The target is a phosphohistidine phosphatase from an unclassified Bacteroidota organism.

Target sequence: MKKIILVRHAKAEDTITSSDKERSLVAKGKKQAQFVAEKLKKIITPDLIITSSAFRALETAIIFATEMDYPHSKIVLNEQLYYDYDKYFLVELISNYKNIDTVFIFGHNMPISEVAYDLAVGYKKSMQKSEALGIKFNVSDWNDVLKTNGEVFINQLPQ

Starting minibinder sequence: MSSSKEYTEQFLIPAMALMYEFDRLYEKSGSTSGKLKKKEKELRKAFKKGFRNYEDDEDNGEKFDEFAIEVAKILQDLIDELEQ

All structures and effects on binding described here are computed predictions, and none has been tested experimentally.

## Variant 1: I13->T

The mutation I13->T in binder helix 1 gives a predicted gain in binding. Isoleucine lies against target L58, I62, H72 and I75. The smaller, more polar threonine keeps I62 and H72, while binder Y20 picks up contact with I62. A smaller residue may let the helix settle better, although the contacts do not establish this. The variant becomes the running best.

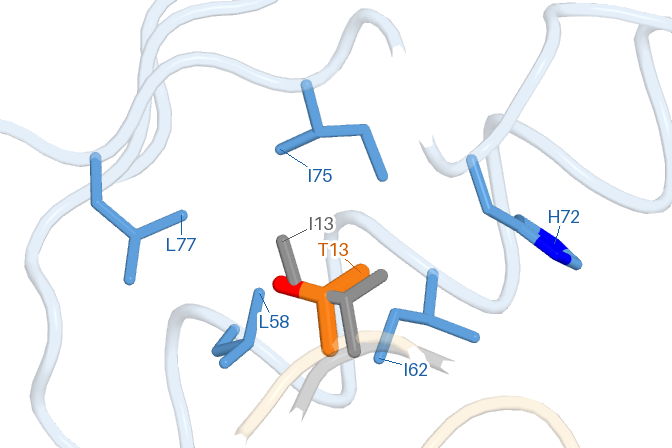
Binder I13->T beside target L58, I62, H72, I75 and L77, with the old side chain gray, the new one orange and target residues blue. Each close-up shows one of several predicted models, with close polar atoms joined by dashes; a bond that most other predictions lack is treated as absent in the text.

## Variant 2: L12->I and E55->R

With L12->I in helix 1 and E55->R in helix 2, computed binding goes up. Binder position 12 loses its contacts with target F55 and L58. Position 55 trades bonds to target S19 and K21 for a salt bridge with E22 and a hydrogen bond to the S53 backbone, despite lying against the positive K21. Binder T13 now hydrogen-bonds to the target H72 backbone. These polar contacts may outweigh the lost packing, but neither mutation is isolated. Both are carried forward.

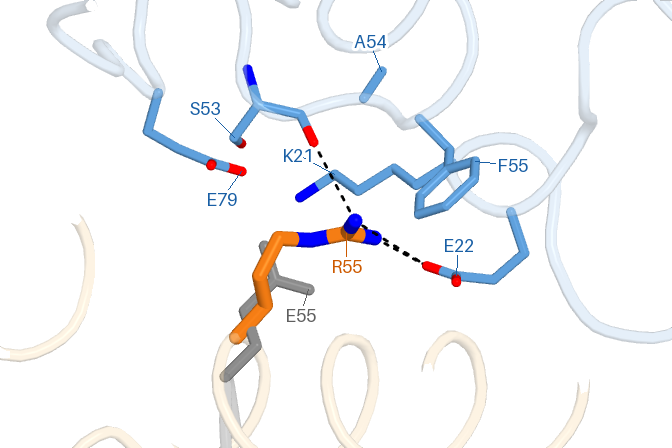
Binder E55->R near target K21, E22 and S53, with the old binder laid onto the new pose.

## Variant 3: R44->M

Predicted binding is weaker with R44->M in helix 2. Arginine forms a salt bridge with target E59, whereas the neutral methionine only grazes F55 and E59. The bridge appears to be worth more than relief from the nearby positive charge of target K30. R44 stays.

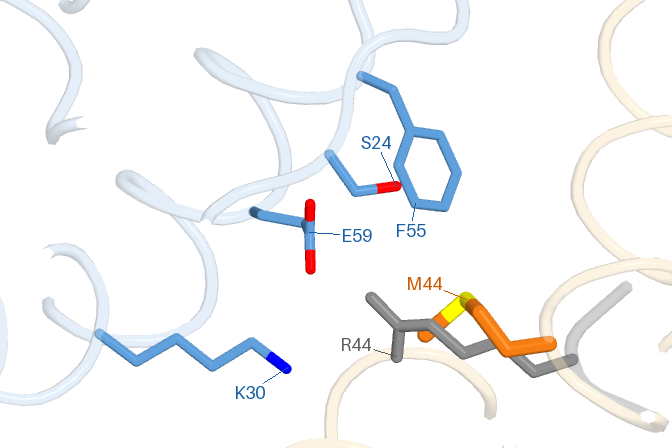
Binder R44->M among target S24, K30, F55 and E59.

## Variant 4: E9->Y and R52->K

Combining E9->Y in the binder's N-terminal loop with R52->K in helix 2 leaves predicted binding about the same. Each new residue keeps its predecessor's partner, target L77 and E22 respectively. The loop gains backbone hydrogen bonds to target L77 and E79, perhaps offset by packing lost at binder T13, P14 and F51. Neither mutation is kept.

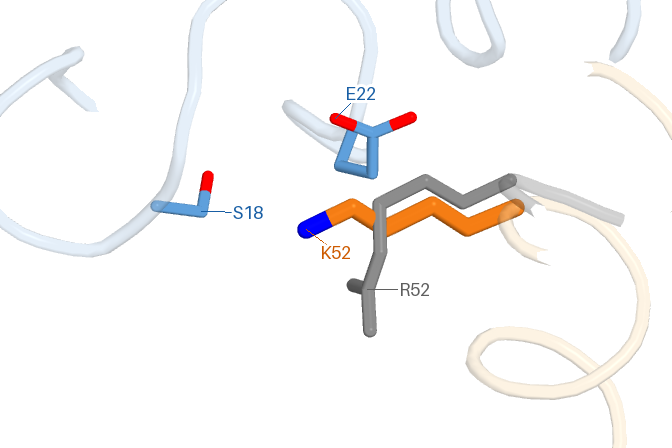
Binder R52->K beside target S18 and E22.

## Variant 5: R24->Y

The helix 1 mutation R24->Y produces a large predicted loss. Arginine pairs with target E67, while tyrosine cannot form that salt bridge and merely brushes Q34. New contacts from binder Y7 do not compensate, suggesting that a positive charge opposite E67 matters. The running best retains R24.

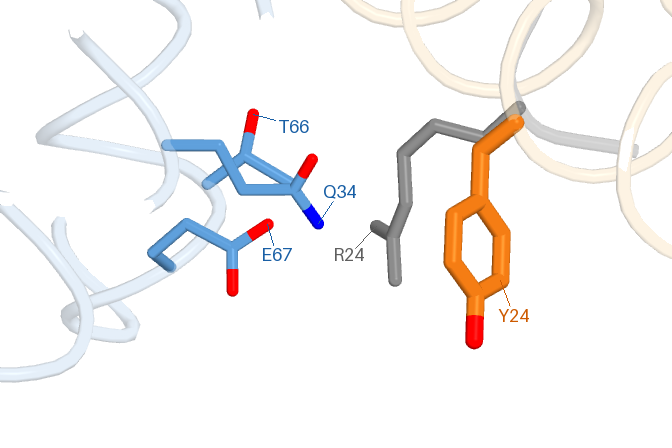
Binder R24->Y near target Q34, T66 and E67.

## Variant 6: Q10->S and M16->L

Computed binding goes down sharply with Q10->S in the loop and M16->L in helix 1. Serine gives up only a marginal contact with target S73. Methionine spans target F55, L58, E59 and I62, and the shorter, branched leucine no longer reaches E59. A poorer fit at position 16 is plausible, though this pair alone cannot assign the cause. Both mutations are dropped.

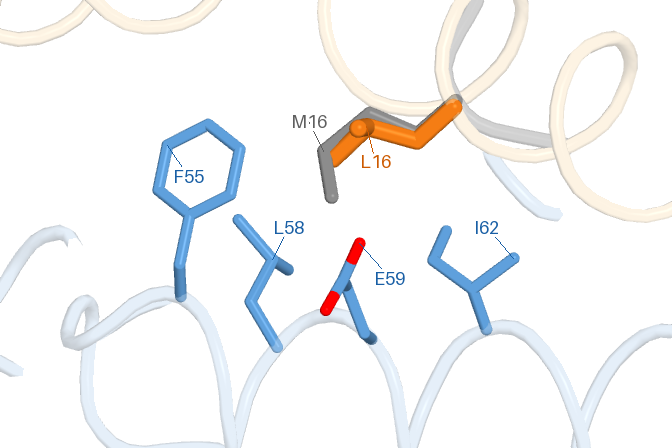
Binder M16->L against target F55, L58, E59 and I62.

## Variant 7: Y20->R and K48->N

The variant carrying Y20->R in helix 1 and K48->N in helix 2 ranks far lower. It cannot be placed reliably on the target, so its contacts are unknown. In the running best, Y20 rests on target I63 and T66 and hydrogen-bonds to E67. Binder K48 lies along target F55 and bonds to S24 and the E22 backbone. The pair may remove an anchor from each helix, and it is rejected.

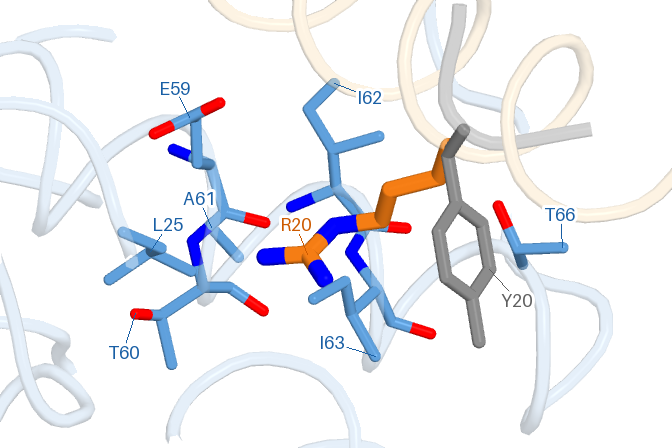
Binder Y20->R near target I62, I63 and T66, with the variant laid onto the earlier design's pose.

## Variant 8: F47->Y and R55->E

Together, F47->Y and R55->E in helix 2 are expected to hurt binding substantially. Tyrosine preserves the contact of binder position 47 with target F55. Glutamate hydrogen-bonds to target S53 but loses the salt bridge with E22. The result fits a preference for positive charge at binder position 55, although the added tyrosine hydroxyl could also contribute. The running best is unchanged.

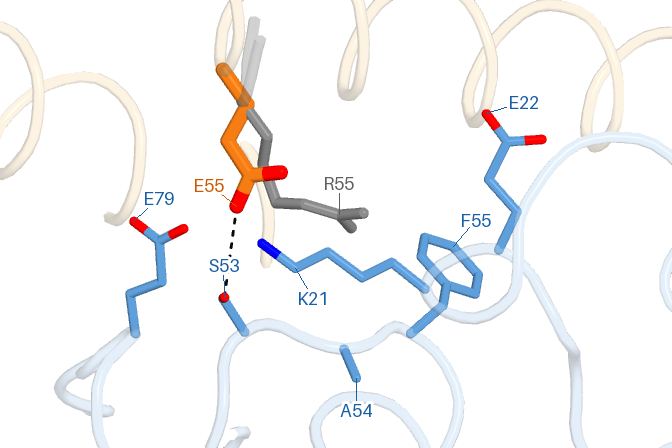
Binder R55->E near target K21, E22, S53 and E79.

## Variant 9: Q10->N and D23->W

A large predicted loss follows Q10->N in the loop and D23->W in helix 1. Asparagine loses the faint contact with target S73. Tryptophan lies against target K30 and K31, but gives up the salt bridge that aspartate makes with K30. Binder T13 also loses its hydrogen bond to target H72. Bulk may be a poor substitute for negative charge beside these lysines, though the mutations are not separated. Neither is retained.

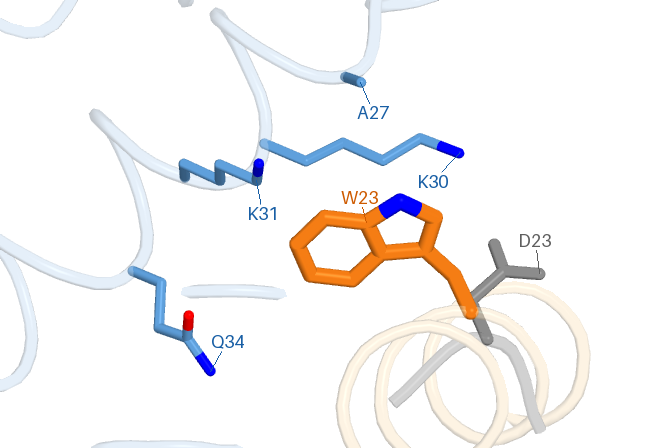
Binder D23->W beside target A27, K30, K31 and Q34.

## Variant 10: K5->N and A17->G

Computed binding is essentially unchanged by K5->N in the loop and A17->G in helix 1. Binder position 5 meets the target only lightly with either residue. Glycine lacks the methyl group that alanine sets against target H72, while binder Y7 gains hydrogen bonds to target L77 and E79. Small gains and losses may cancel, and the running best stands.

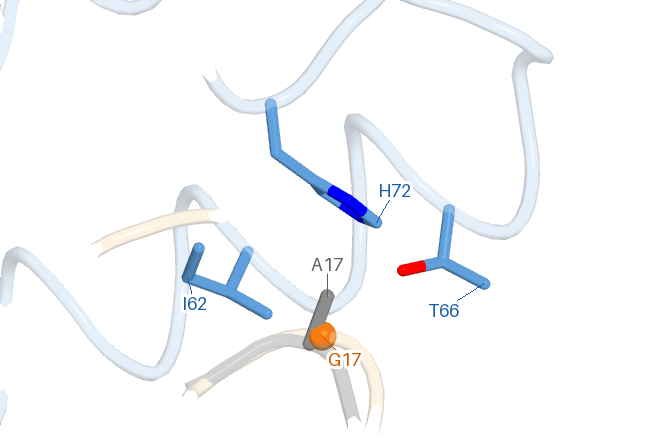
Binder A17->G near target I62, T66 and H72.

## Variant 11: E9->V

On its own, the loop mutation E9->V ranks lower. Glutamate lies against L77 on a target strand, whereas valine makes no lasting contact, and binder Y7 meets L77 instead. Since tyrosine at position 9 also maintains this contact, reach may matter more here than hydrophobicity. E9 is kept.

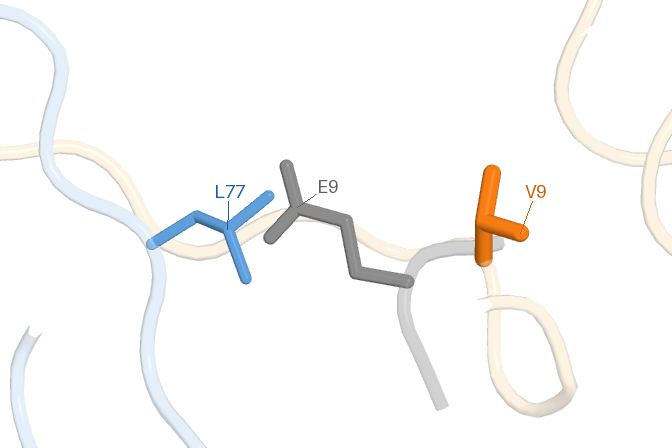
Binder E9->V beside target L77.

## Variant 12: E9->D and Q76->K

Predicted binding is much weaker with E9->D in the loop and Q76->K in helix 3. Aspartate still contacts target L77, and binder position 76 has no stable target contact before or after. The binder shifts, gaining a salt bridge from K48 to target E13 but losing the hydrogen bond from T13 to target H72. The contacts at the mutated sites do not explain the outcome. The pair is discarded.

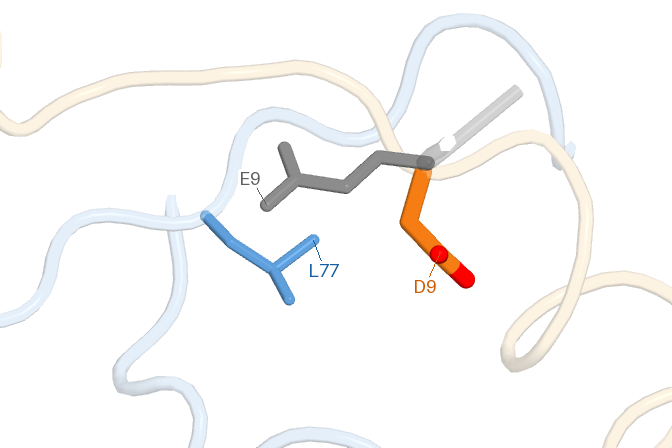
Binder E9->D beside target L77.

## Variant 13: Y20->R

With Y20->R alone, the design ranks far lower. Its position on the target is again too uncertain to read contacts from, so this mutation suffices to disrupt the prediction without K48->N. Arginine could in principle pair with target E67, but probably cannot replace the aromatic ring lying on I63 and T66. Y20 remains.

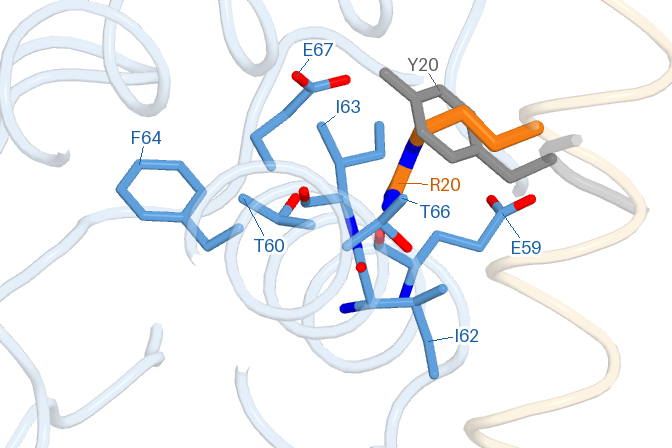
Binder Y20->R near target I62, I63, T66 and E67, with the variant laid onto the earlier design's pose.

## Variant 14: K48->R and F51->M

Computed binding goes down when helix 2 carries K48->R and F51->M. Arginine reproduces the lysine's contacts with target E22, S24 and F55. Methionine keeps target F55 but loses L58 and L77, which phenylalanine reaches. Binder M16 also loses packing, and R44 loses its bridge to target E59. Reduced hydrophobic coverage is a likely contributor, although neither mutation is tested alone. Both are dropped.

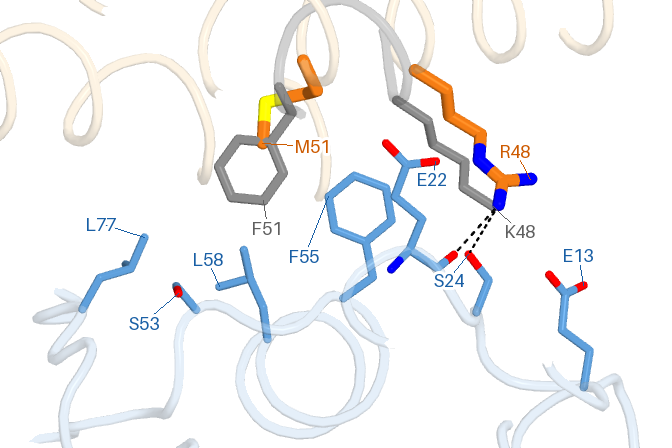
Binder K48->R and F51->M near target E22, S24, F55, L58 and L77.

## Variant 15: P14->Q and A17->I

The helix 1 pair P14->Q and A17->I is expected to hurt binding greatly. Glutamine loses the proline's contacts with target H72 and S73. Isoleucine keeps H72 and adds I62, but binder T13 loses both its packing and its hydrogen bond at H72. The larger residue at position 17 may crowd this area, or removing proline may alter the start of the helix. Neither mutation is adopted.

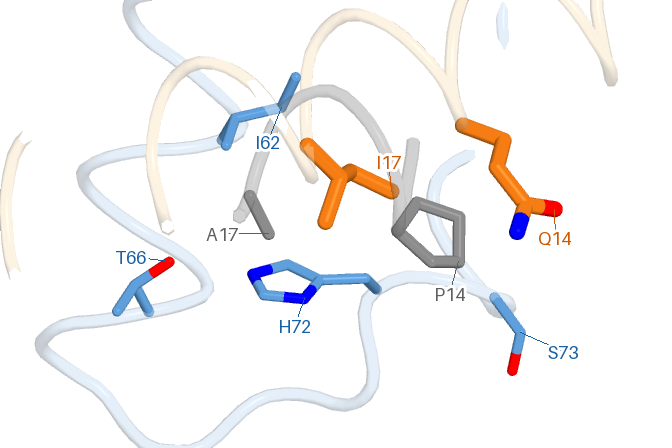
Binder P14->Q and A17->I near target I62, T66, H72 and S73.

## Variant 16: S4->E and R55->K

Predicted binding is stronger with S4->E in the loop and R55->K in helix 2. Binder position 4 has no stable target contact either way. Lysine only skims target E79, giving up the bonds to E22 and S53 but also the close approach to the positive K21. Meanwhile, binder K5 and Y7 form backbone hydrogen bonds with target E79 and L77, and E6 meets L93. This pairing may help, but it also appears in variant 4 without a predicted gain, so the cause is uncertain. Both mutations enter the running best.

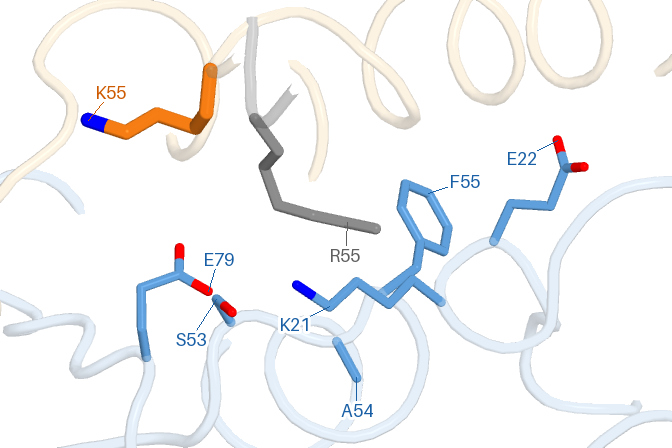
Binder R55->K near target K21, E22, S53 and E79.

## Variant 17: M16->L

Introduced alone, M16->L causes a large predicted loss. Leucine keeps target L58 and I62 but misses F55 and E59. The binder loop also loses its hydrogen bonds to target E79, and a new salt bridge from binder K55 to target E22 does not compensate. As in variant 6, the long, flexible methionine seems to fit this surface better. M16 is retained.

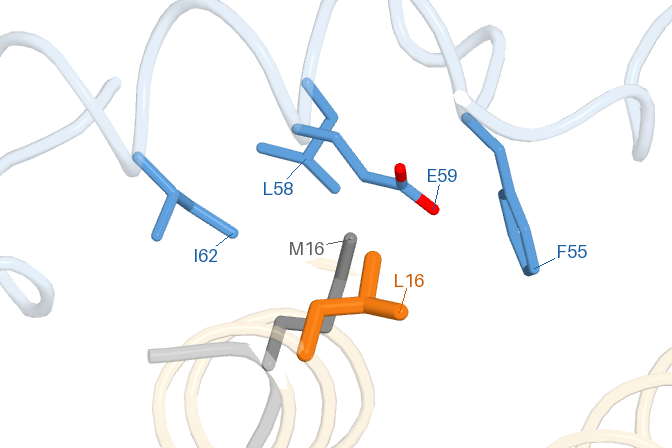
Binder M16->L among target F55, L58, E59 and I62.

## The final design

Variant 16 is the best overall. It differs from the start by S4->E, L12->I, I13->T and E55->K, ranks far higher, and has a confidently predicted interface.

Final sequence: MSSEKEYTEQFITPAMALMYEFDRLYEKSGSTSGKLKKKEKELRKAFKKGFRNYKDDEDNGEKFDEFAIEVAKILQDLIDELEQ

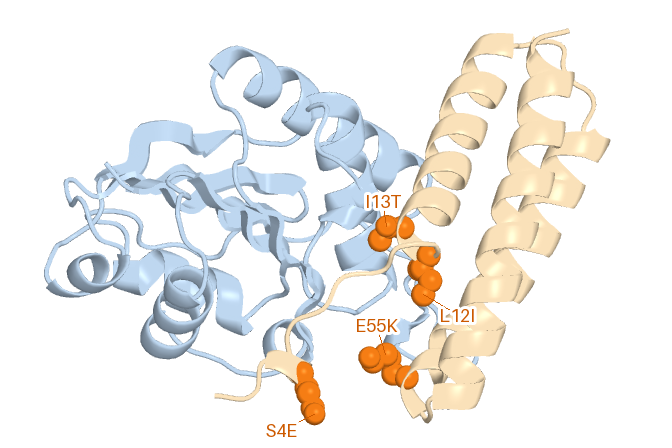
The final complex, with the target pale blue, the binder pale orange and side chains that differ from the start as orange spheres.

## What the predictions favor

The predictions favor a binder that covers the target's helical surface at F55, L58, I62, I63 and T66. The clearest preferences are for a long, unbranched methionine at binder position 16 and an aromatic tyrosine at 20, which also hydrogen-bonds to target E67. Binder F47 and F51 complete the cover, and threonine is preferred to isoleucine at 13, beside target H72.

Around this core, the predictions favor arginines at binder positions 24 and 44, opposite target E67 and E59. Evidence from paired mutations also supports aspartate at 23 facing target K30, a small residue at 17 and a positive residue at 55. Binder K48 links to target E13 and S24, and the N-terminal loop runs along target L77 and E79 with backbone hydrogen bonds.

The changes to avoid are leucine at binder position 16, arginine at 20, valine at 9, and uncharged replacements for the salt-bridging arginines at 24 and 44.